# Tuning a minibinder against a bacterial DsrE family protein

Target, a bacterial DsrE family protein: MNKDTLVILWTSGDIEVAENMVFMYTLNGKKRGWWENINFIIWGPSSKLLSDTPELQEKIKEFIREGIKVEACKACADNYGVADNLESLGVEVKYMGQPLTDYIKDGYSVLSL

Starting minibinder, 76 residues: SLSYEDLERYLEEVAREHGVSPETVEAIRRIIRRKREEGVPAREAIAQIVENLGRGQRGSEAFRAARLIAERAALQ

Folding the sequences together gives this model.
């Protein structure tokens, strides 16, 4: 499972990075079958960017419909005051330190953006 | 006084009466459960949800449903 799964760690708050790389690669990677599974992690300024940007919010809902696992760091979401907003999109908000560590130690491919 | 059981009941009533999608019902239920786990009193919880969703998602089904739940809670 871990070699067929990509973990995307989305941290950047730059809308151009989100639109022109992060979301584009994630959707194509899943829909074209490049990755059987994608675990998408929202951590850092990306949490605020997502909460502020309706177009990205619609794409997150699409990620979930496509079977992409979408999680967010609770500590960051609380710091930005956006935990309820992210949960309302279907994002699982939880402490992500241990899950990310487990992904890395279990040999998952991790792409930090 | 308002209970979390009341909030769950109002959520189900609002969903039936206003045709709230299953995805939105589940999302709101998860938020309510988290507020309960954090020890927030039920009346404060629904007020927080409405305020927070209103900042970023005023046009959303989730915001509208939360407001309807809050209206029912205010009548109690």
């Amino acid at each position: 499972m871990n070699k067929d799964t990509l973990v995307i760690l989305w941290t950047s708050g730059d809308i151009e990075v989100a639109e022109n790389m992060v979301f584009m690669y994630t959707l194509n990677g899943k829909k074209r079958g490049w990755w059987e599974n994608i675990n998408f992690i929202i951590w850092g300024p990306s949490s605020k960017l997502l909460s502020d940007t309706p177009e990205l919010q619609e794409k997150i809902k699409e990620f979930i419909r496509e079977g992409i696992k979408v999680e967010a760091c609770k500590a960051c979401a609380d710091n930005y005051g956006v935990a309820d907003n992210l949960e309302s999109l279907g994002v699982e908000v939880k402490y992500m330190g241990q899950p990310l560590t487990d992904y890395i130690k279990d040999g998952y491919s991790v792409l930090s953006l | 006084s308002l209970s979390y059981e009341d909030l769950e009941r109002y959520l189900e009533e609002v969903a039936r009466e206003h045709g709230v999608s299953p995805e939105t019902v589940e999302a709101i239920r998860r938020i309510i459960r988290r507020k309960r786990e954090e020890g927030v009193p039920a009346r404060e919880a629904i007020a927080q949800i409405v305020e927070n969703l209103g900042r970023g998602q005023r046009g959303s089904e989730a915001f509208r449903a939360a407001r309807l739940i809050a209206e029912r809670a205010a009548l109690q």

The target site is mostly helical, with charged residues (K74, D84, E87), polar ones (Q57, N85, S88) and the loop residue G81. All structures and outcomes here are model predictions, untested by experiment. Each step mutates the running best and is compared with it, beginning with the starting design, which has no reliably modelled binding position.

## 1. I28M+R30I

Q: What does I28M+R30I do in binder helix 2?

A: The design ranks higher and becomes the running best. Neither new side chain holds a steady target contact, so any benefit is probably indirect, and it cannot be assigned to either mutation.

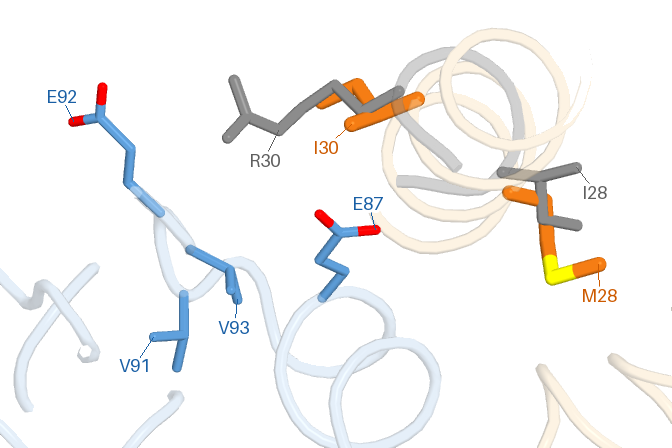
I28M+R30I with target E87, V91, E92 and V93; old side chains are gray, new ones orange and target residues blue. Dashes in these pictures mark polar contacts in a single prediction; only those that persist from model to model count as bonds in the text.

## 2. I49R

Q: How does I49R in helix 3 fare?

A: Predicted binding is much weaker. Binder I49 only grazes target D84, and with arginine the complex cannot be modelled confidently. The isoleucine may mainly support the binder's own packing, so it stays.

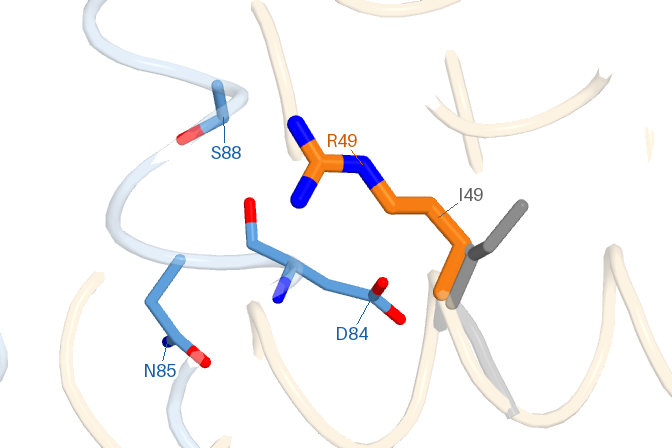
I49R, overlaid on the earlier pose, with target D84, N85 and S88.

## 3. K35Q+N52S

Q: What follows from K35Q+N52S, in helices 2 and 3?

A: A large predicted loss, and no dependable pose. In the running best, binder K35 forms a salt bridge with target D84, while binder N52 packs against and hydrogen-bonds to the same aspartate. Glutamine lacks the charge and serine is shorter, so either could be responsible.

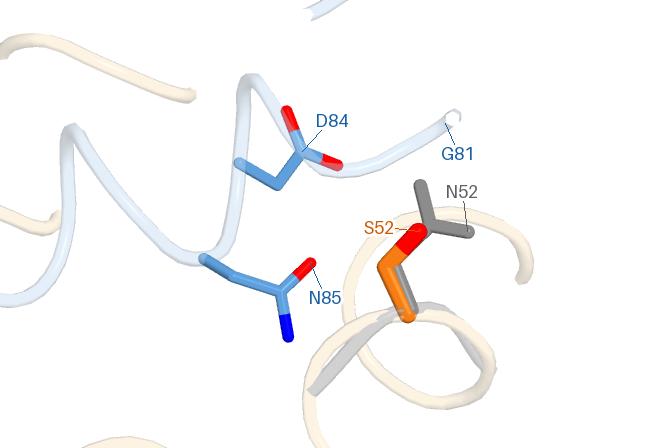
N52S, overlaid on the earlier pose, with target G81, D84 and N85.

## 4. K35R+Q57G

Q: What about K35R in helix 2 with Q57G in a binder loop?

A: Predicted binding is essentially unchanged, so the running best stays. Arginine preserves the salt bridge to target D84. Glycine gives up the glutamine's packing on target Q57 and N85 and its hydrogen bonds to N85 and S88. Those contacts seem dispensable, at least alongside K35R.

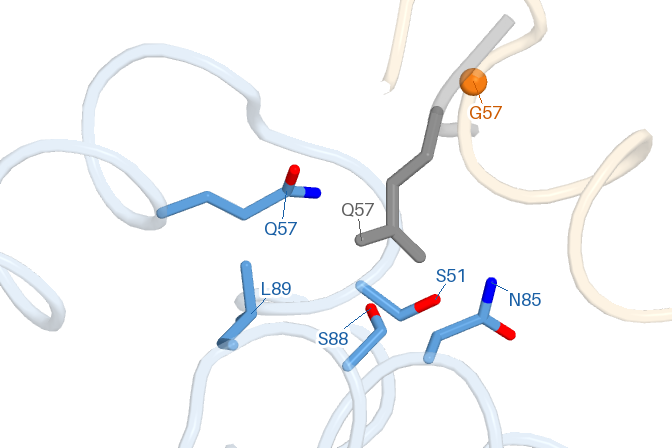
Q57G with target Q57, N85 and S88.

## 5. R55K+Q57E

Q: How does R55K+Q57E, in helix 3 and the following loop, compare?

A: It ranks far lower, with its placement uncertain. Binder R55 hydrogen-bonds to the backbone of target G81, which a shorter lysine might miss. Glutamate at binder position 57 also loses glutamine's side-chain hydrogen-bond donor. The two effects cannot be separated.

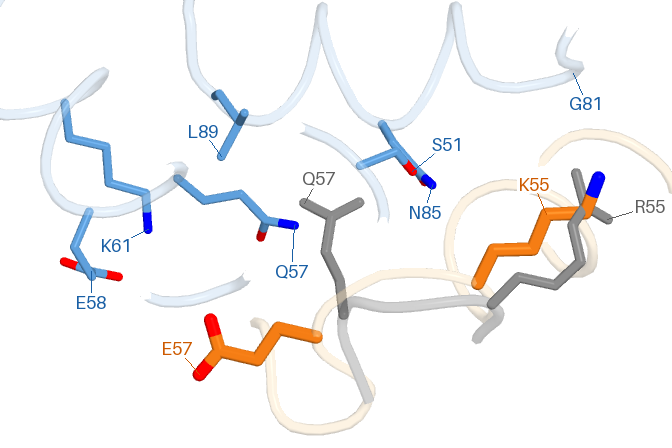
R55K+Q57E with target Q57, G81 and N85.

## 6. E51R+A65V

Q: What happens with E51R+A65V, in helices 3 and 4?

A: Predicted binding is improved, and both mutations are carried forward. Neither position steadily touches the target before or after, so contacts do not explain the gain. Added positive charge might suit the acidic site, or valine might firm up the fold.

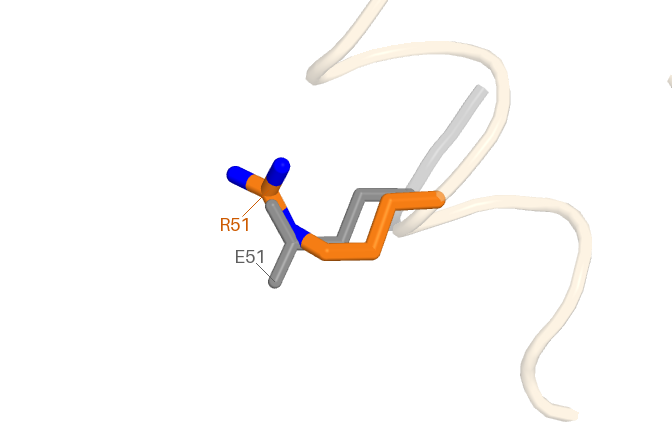
E51R, with no target residue near enough to draw.

## 7. E37D

Q: What is the effect of E37D in helix 2?

A: The ranking is about level, and the mutation is not kept. Neither acid makes a lasting target contact. Neighbouring binder E38 gains a salt bridge to target K74, without evident benefit.

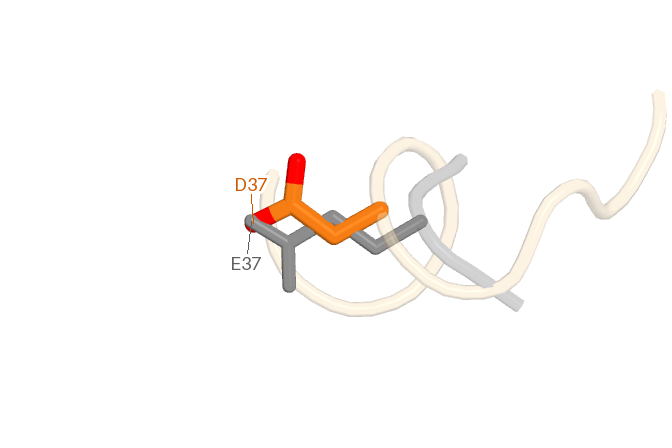
E37D, with no target residue in drawing range.

## 8. R34L+R55E

Q: Where does R34L+R55E, in helices 2 and 3, leave the design?

A: Predicted binding is sharply reduced, and no clear pose emerges. Binder R34, though near the like-charged target K74, forms salt bridges with D84 and E87, which leucine cannot do. At binder position 55, glutamate cannot donate arginine's hydrogen bond to the target G81 backbone. Both mutations remove positive charge facing an acidic patch.

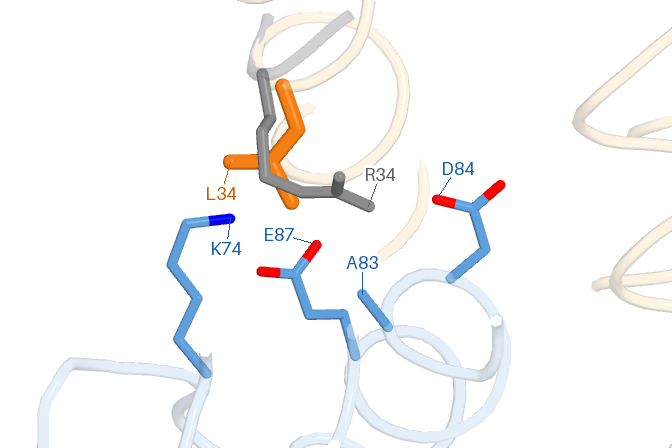
R34L, overlaid on the earlier pose, with target K74, D84 and E87.

## 9. Q57L

Q: What does Q57L do in the binder loop?

A: The design ranks much lower, and its position on the target becomes unclear. Leucine cannot hydrogen-bond to target N85 and S88, but neither can the glycine tolerated in step 4. A branched, nonpolar group may simply fit this polar spot poorly.

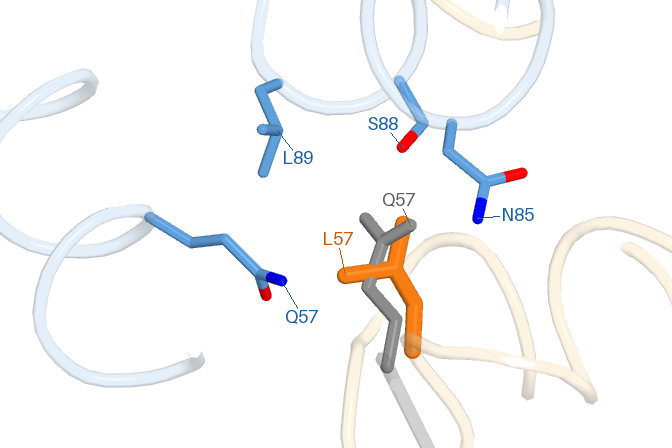
Q57L with target Q57, N85, S88 and L89.

## 10. Q57W

Q: How does Q57W fare at the same position?

A: It brings a large predicted loss. Tryptophan trades glutamine's contacts for packing on target P54 and a backbone-to-backbone hydrogen bond with S51. Binder N52 loses its backbone hydrogen bond to target N85, while binder L53 and R55 gain such bonds to target N85 and K48. The bulky ring appears to shift the interface unfavorably.

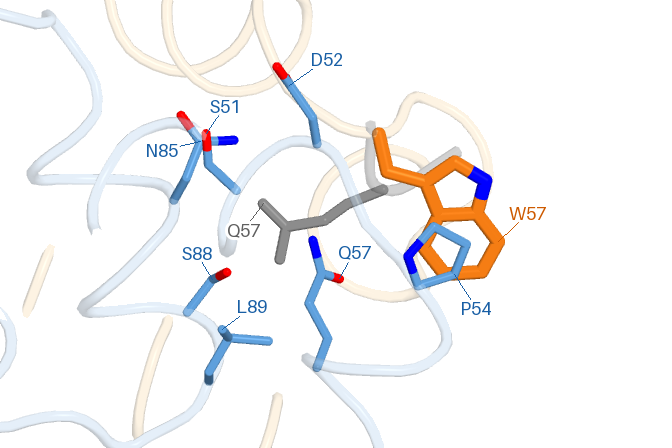
Q57W with target S51, P54, N85 and S88.

## 11. I32L

Q: What comes of I32L in helix 2?

A: Predicted binding is much stronger, making this the running best. Neither side chain steadily contacts the target, but binder E38 gains a salt bridge to target K74. That bridge brought no clear gain in step 7, so it is unlikely to be the whole explanation. Leucine favors helices more than isoleucine and may help position helix 2.

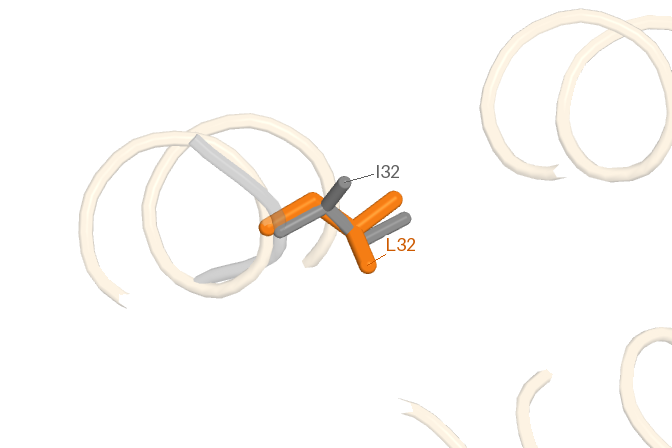
I32L, with no target residue close enough to show.

## 12. N52D

Q: What does N52D do in helix 3?

A: Predicted binding is greatly reduced, with no trustworthy pose. Binder N52 hydrogen-bonds to target D84 and has a backbone hydrogen bond with N85. Aspartate is similar in shape but replaces a donor with a negative charge, which probably repels D84.

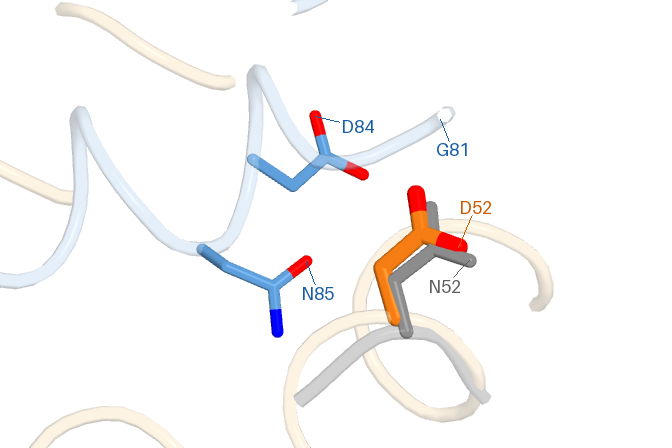
N52D, overlaid on the earlier pose, with target G81, D84 and N85.

## 13. A27N+R34Y

Q: How does A27N+R34Y in helix 2 rank?

A: Far lower, and the binder no longer docks confidently. Binder A27 rests against target S88, where asparagine may be too large. Tyrosine cannot replace binder R34's salt bridges to target D84 and E87. As in step 8, a second mutation leaves arginine's own contribution uncertain.

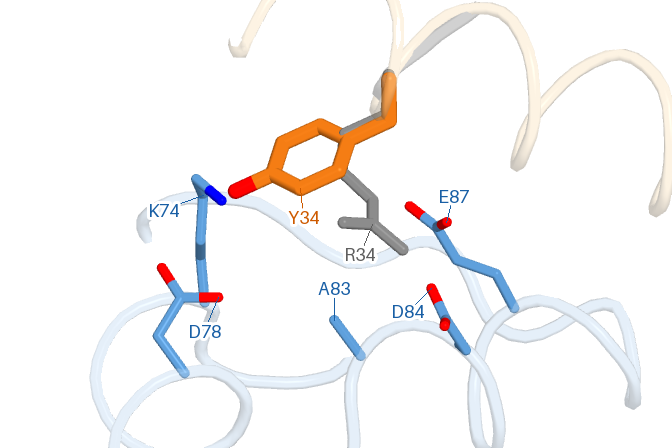
R34Y, overlaid on the earlier pose, with target K74, D84 and E87.

## 14. I31E+L53F

Q: What results from I31E+L53F, in helices 2 and 3?

A: A large predicted loss, with the pose unresolved. Binder I31 packs against target D84, E87 and S88, and binder L53 against D84, N85 and S88. Glutamate would bring negative charge beside two acids, while phenylalanine may crowd the helix surface.

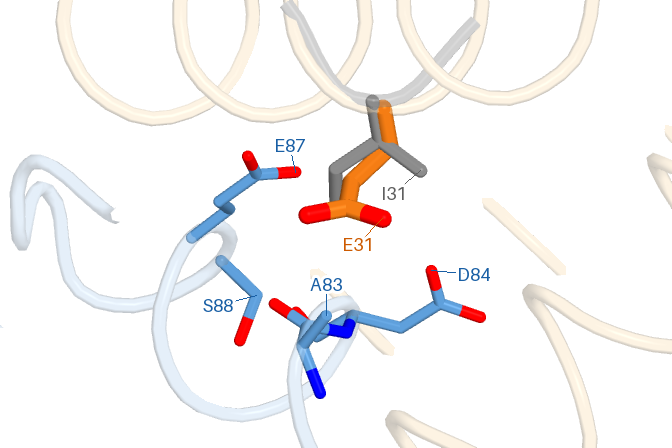
I31E, overlaid on the earlier pose, with target D84, E87 and S88.

## 15. Q57D+A62V

Q: What about Q57D+A62V, in the loop and helix 4?

A: Predicted binding is far weaker. Valine packs against target S88, which alanine only brushes, but aspartate keeps none of glutamine's contacts. Binder L53 also loses its packing on S88, and binder G56 its backbone hydrogen bond to target Q57. The new contact may come at the expense of established ones.

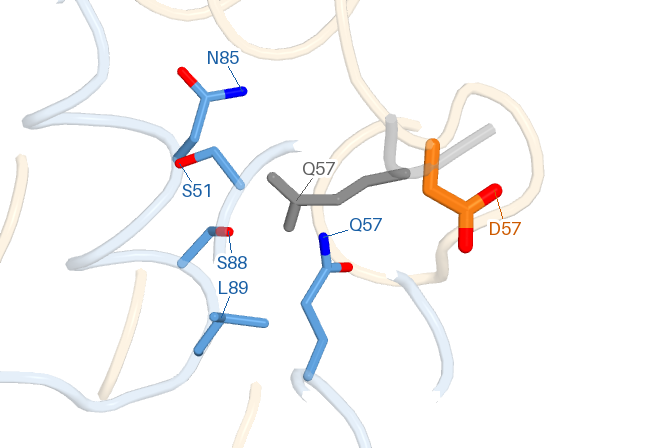
Q57D with target Q57, N85 and S88.

## 16. M28I+L32I

Q: What happens when M28I+L32I restores two starting residues in helix 2?

A: The design ranks much lower. Neither position steadily contacts the target, yet binder L53 stops packing on target D84, and binder G56 loses its backbone bond to target Q57. This agrees with step 11 and suggests that the binder's internal packing shapes the interface.

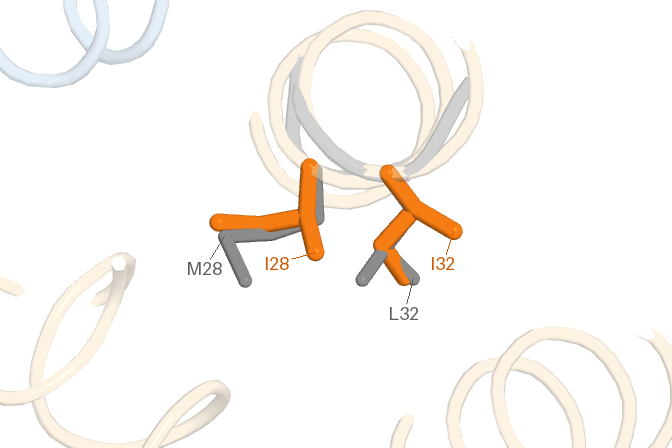
M28I+L32I, with no target residue near enough to draw.

## 17. E38K+L53F

Q: How does E38K+L53F, in helices 2 and 3, turn out?

A: Predicted binding is heavily reduced, and no reliable pose remains. Lysine puts a like charge where binder E38 pairs with target K74. Phenylalanine may disturb binder L53's fit against target D84, N85 and S88, but it is never tried alone.

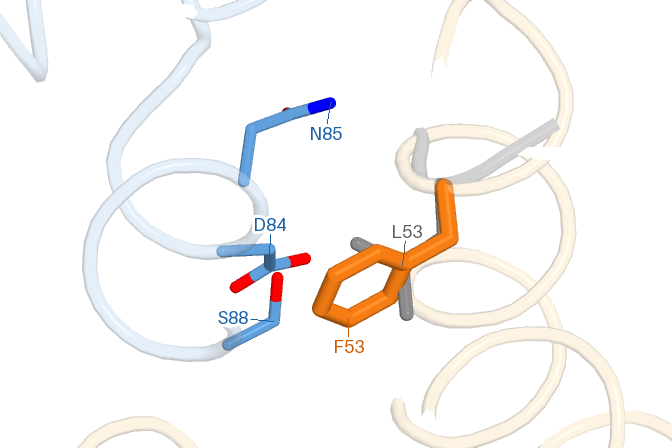
L53F, overlaid on the earlier pose, with target D84, N85 and S88.

## What this target wants

The best design comes from step 11 and carries I28M+R30I+I32L+E51R+A65V. It ranks far higher than the start, with a confidently predicted interface.

Final sequence: SLSYEDLERYLEEVAREHGVSPETVEAMRIILRRKREEGVPAREAIAQIVRNLGRGQRGSEAFRVARLIAERAALQ

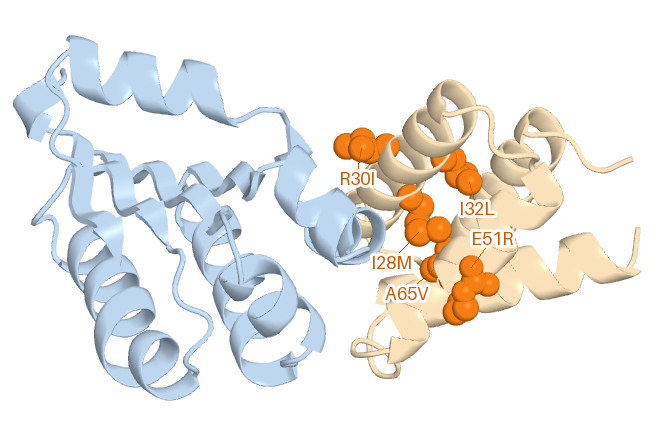
The final complex, with the target pale blue, the binder pale orange and side chains that differ from the start as orange spheres.

The predictions favor positive and hydrogen-bonding groups around the target's acids: binder R34 for D84 and E87, lysine or arginine at 35 for D84, and the neutral N52 beside D84. Binder E38 complements target K74, and binder R55 reaches the G81 backbone.

Between these, they favor a small binder A27 and aliphatic I31 and L53 against the target helix spanning D84 to S88. In the loop, binder G56 bonds through the backbone to target Q57. Glutamine suits binder position 57, with glycine tolerated alongside K35R.

The predictions disfavor acids near target D84, and leucine or tryptophan at binder position 57. Designs that remove the interface's positive charges or enlarge its packing residues also rank lower, though that evidence comes mostly from paired mutations. Finally, none of the retained mutations steadily contacts the target, so the predictions favor keeping the contact residues and tuning their supports, most clearly with leucine at binder position 32.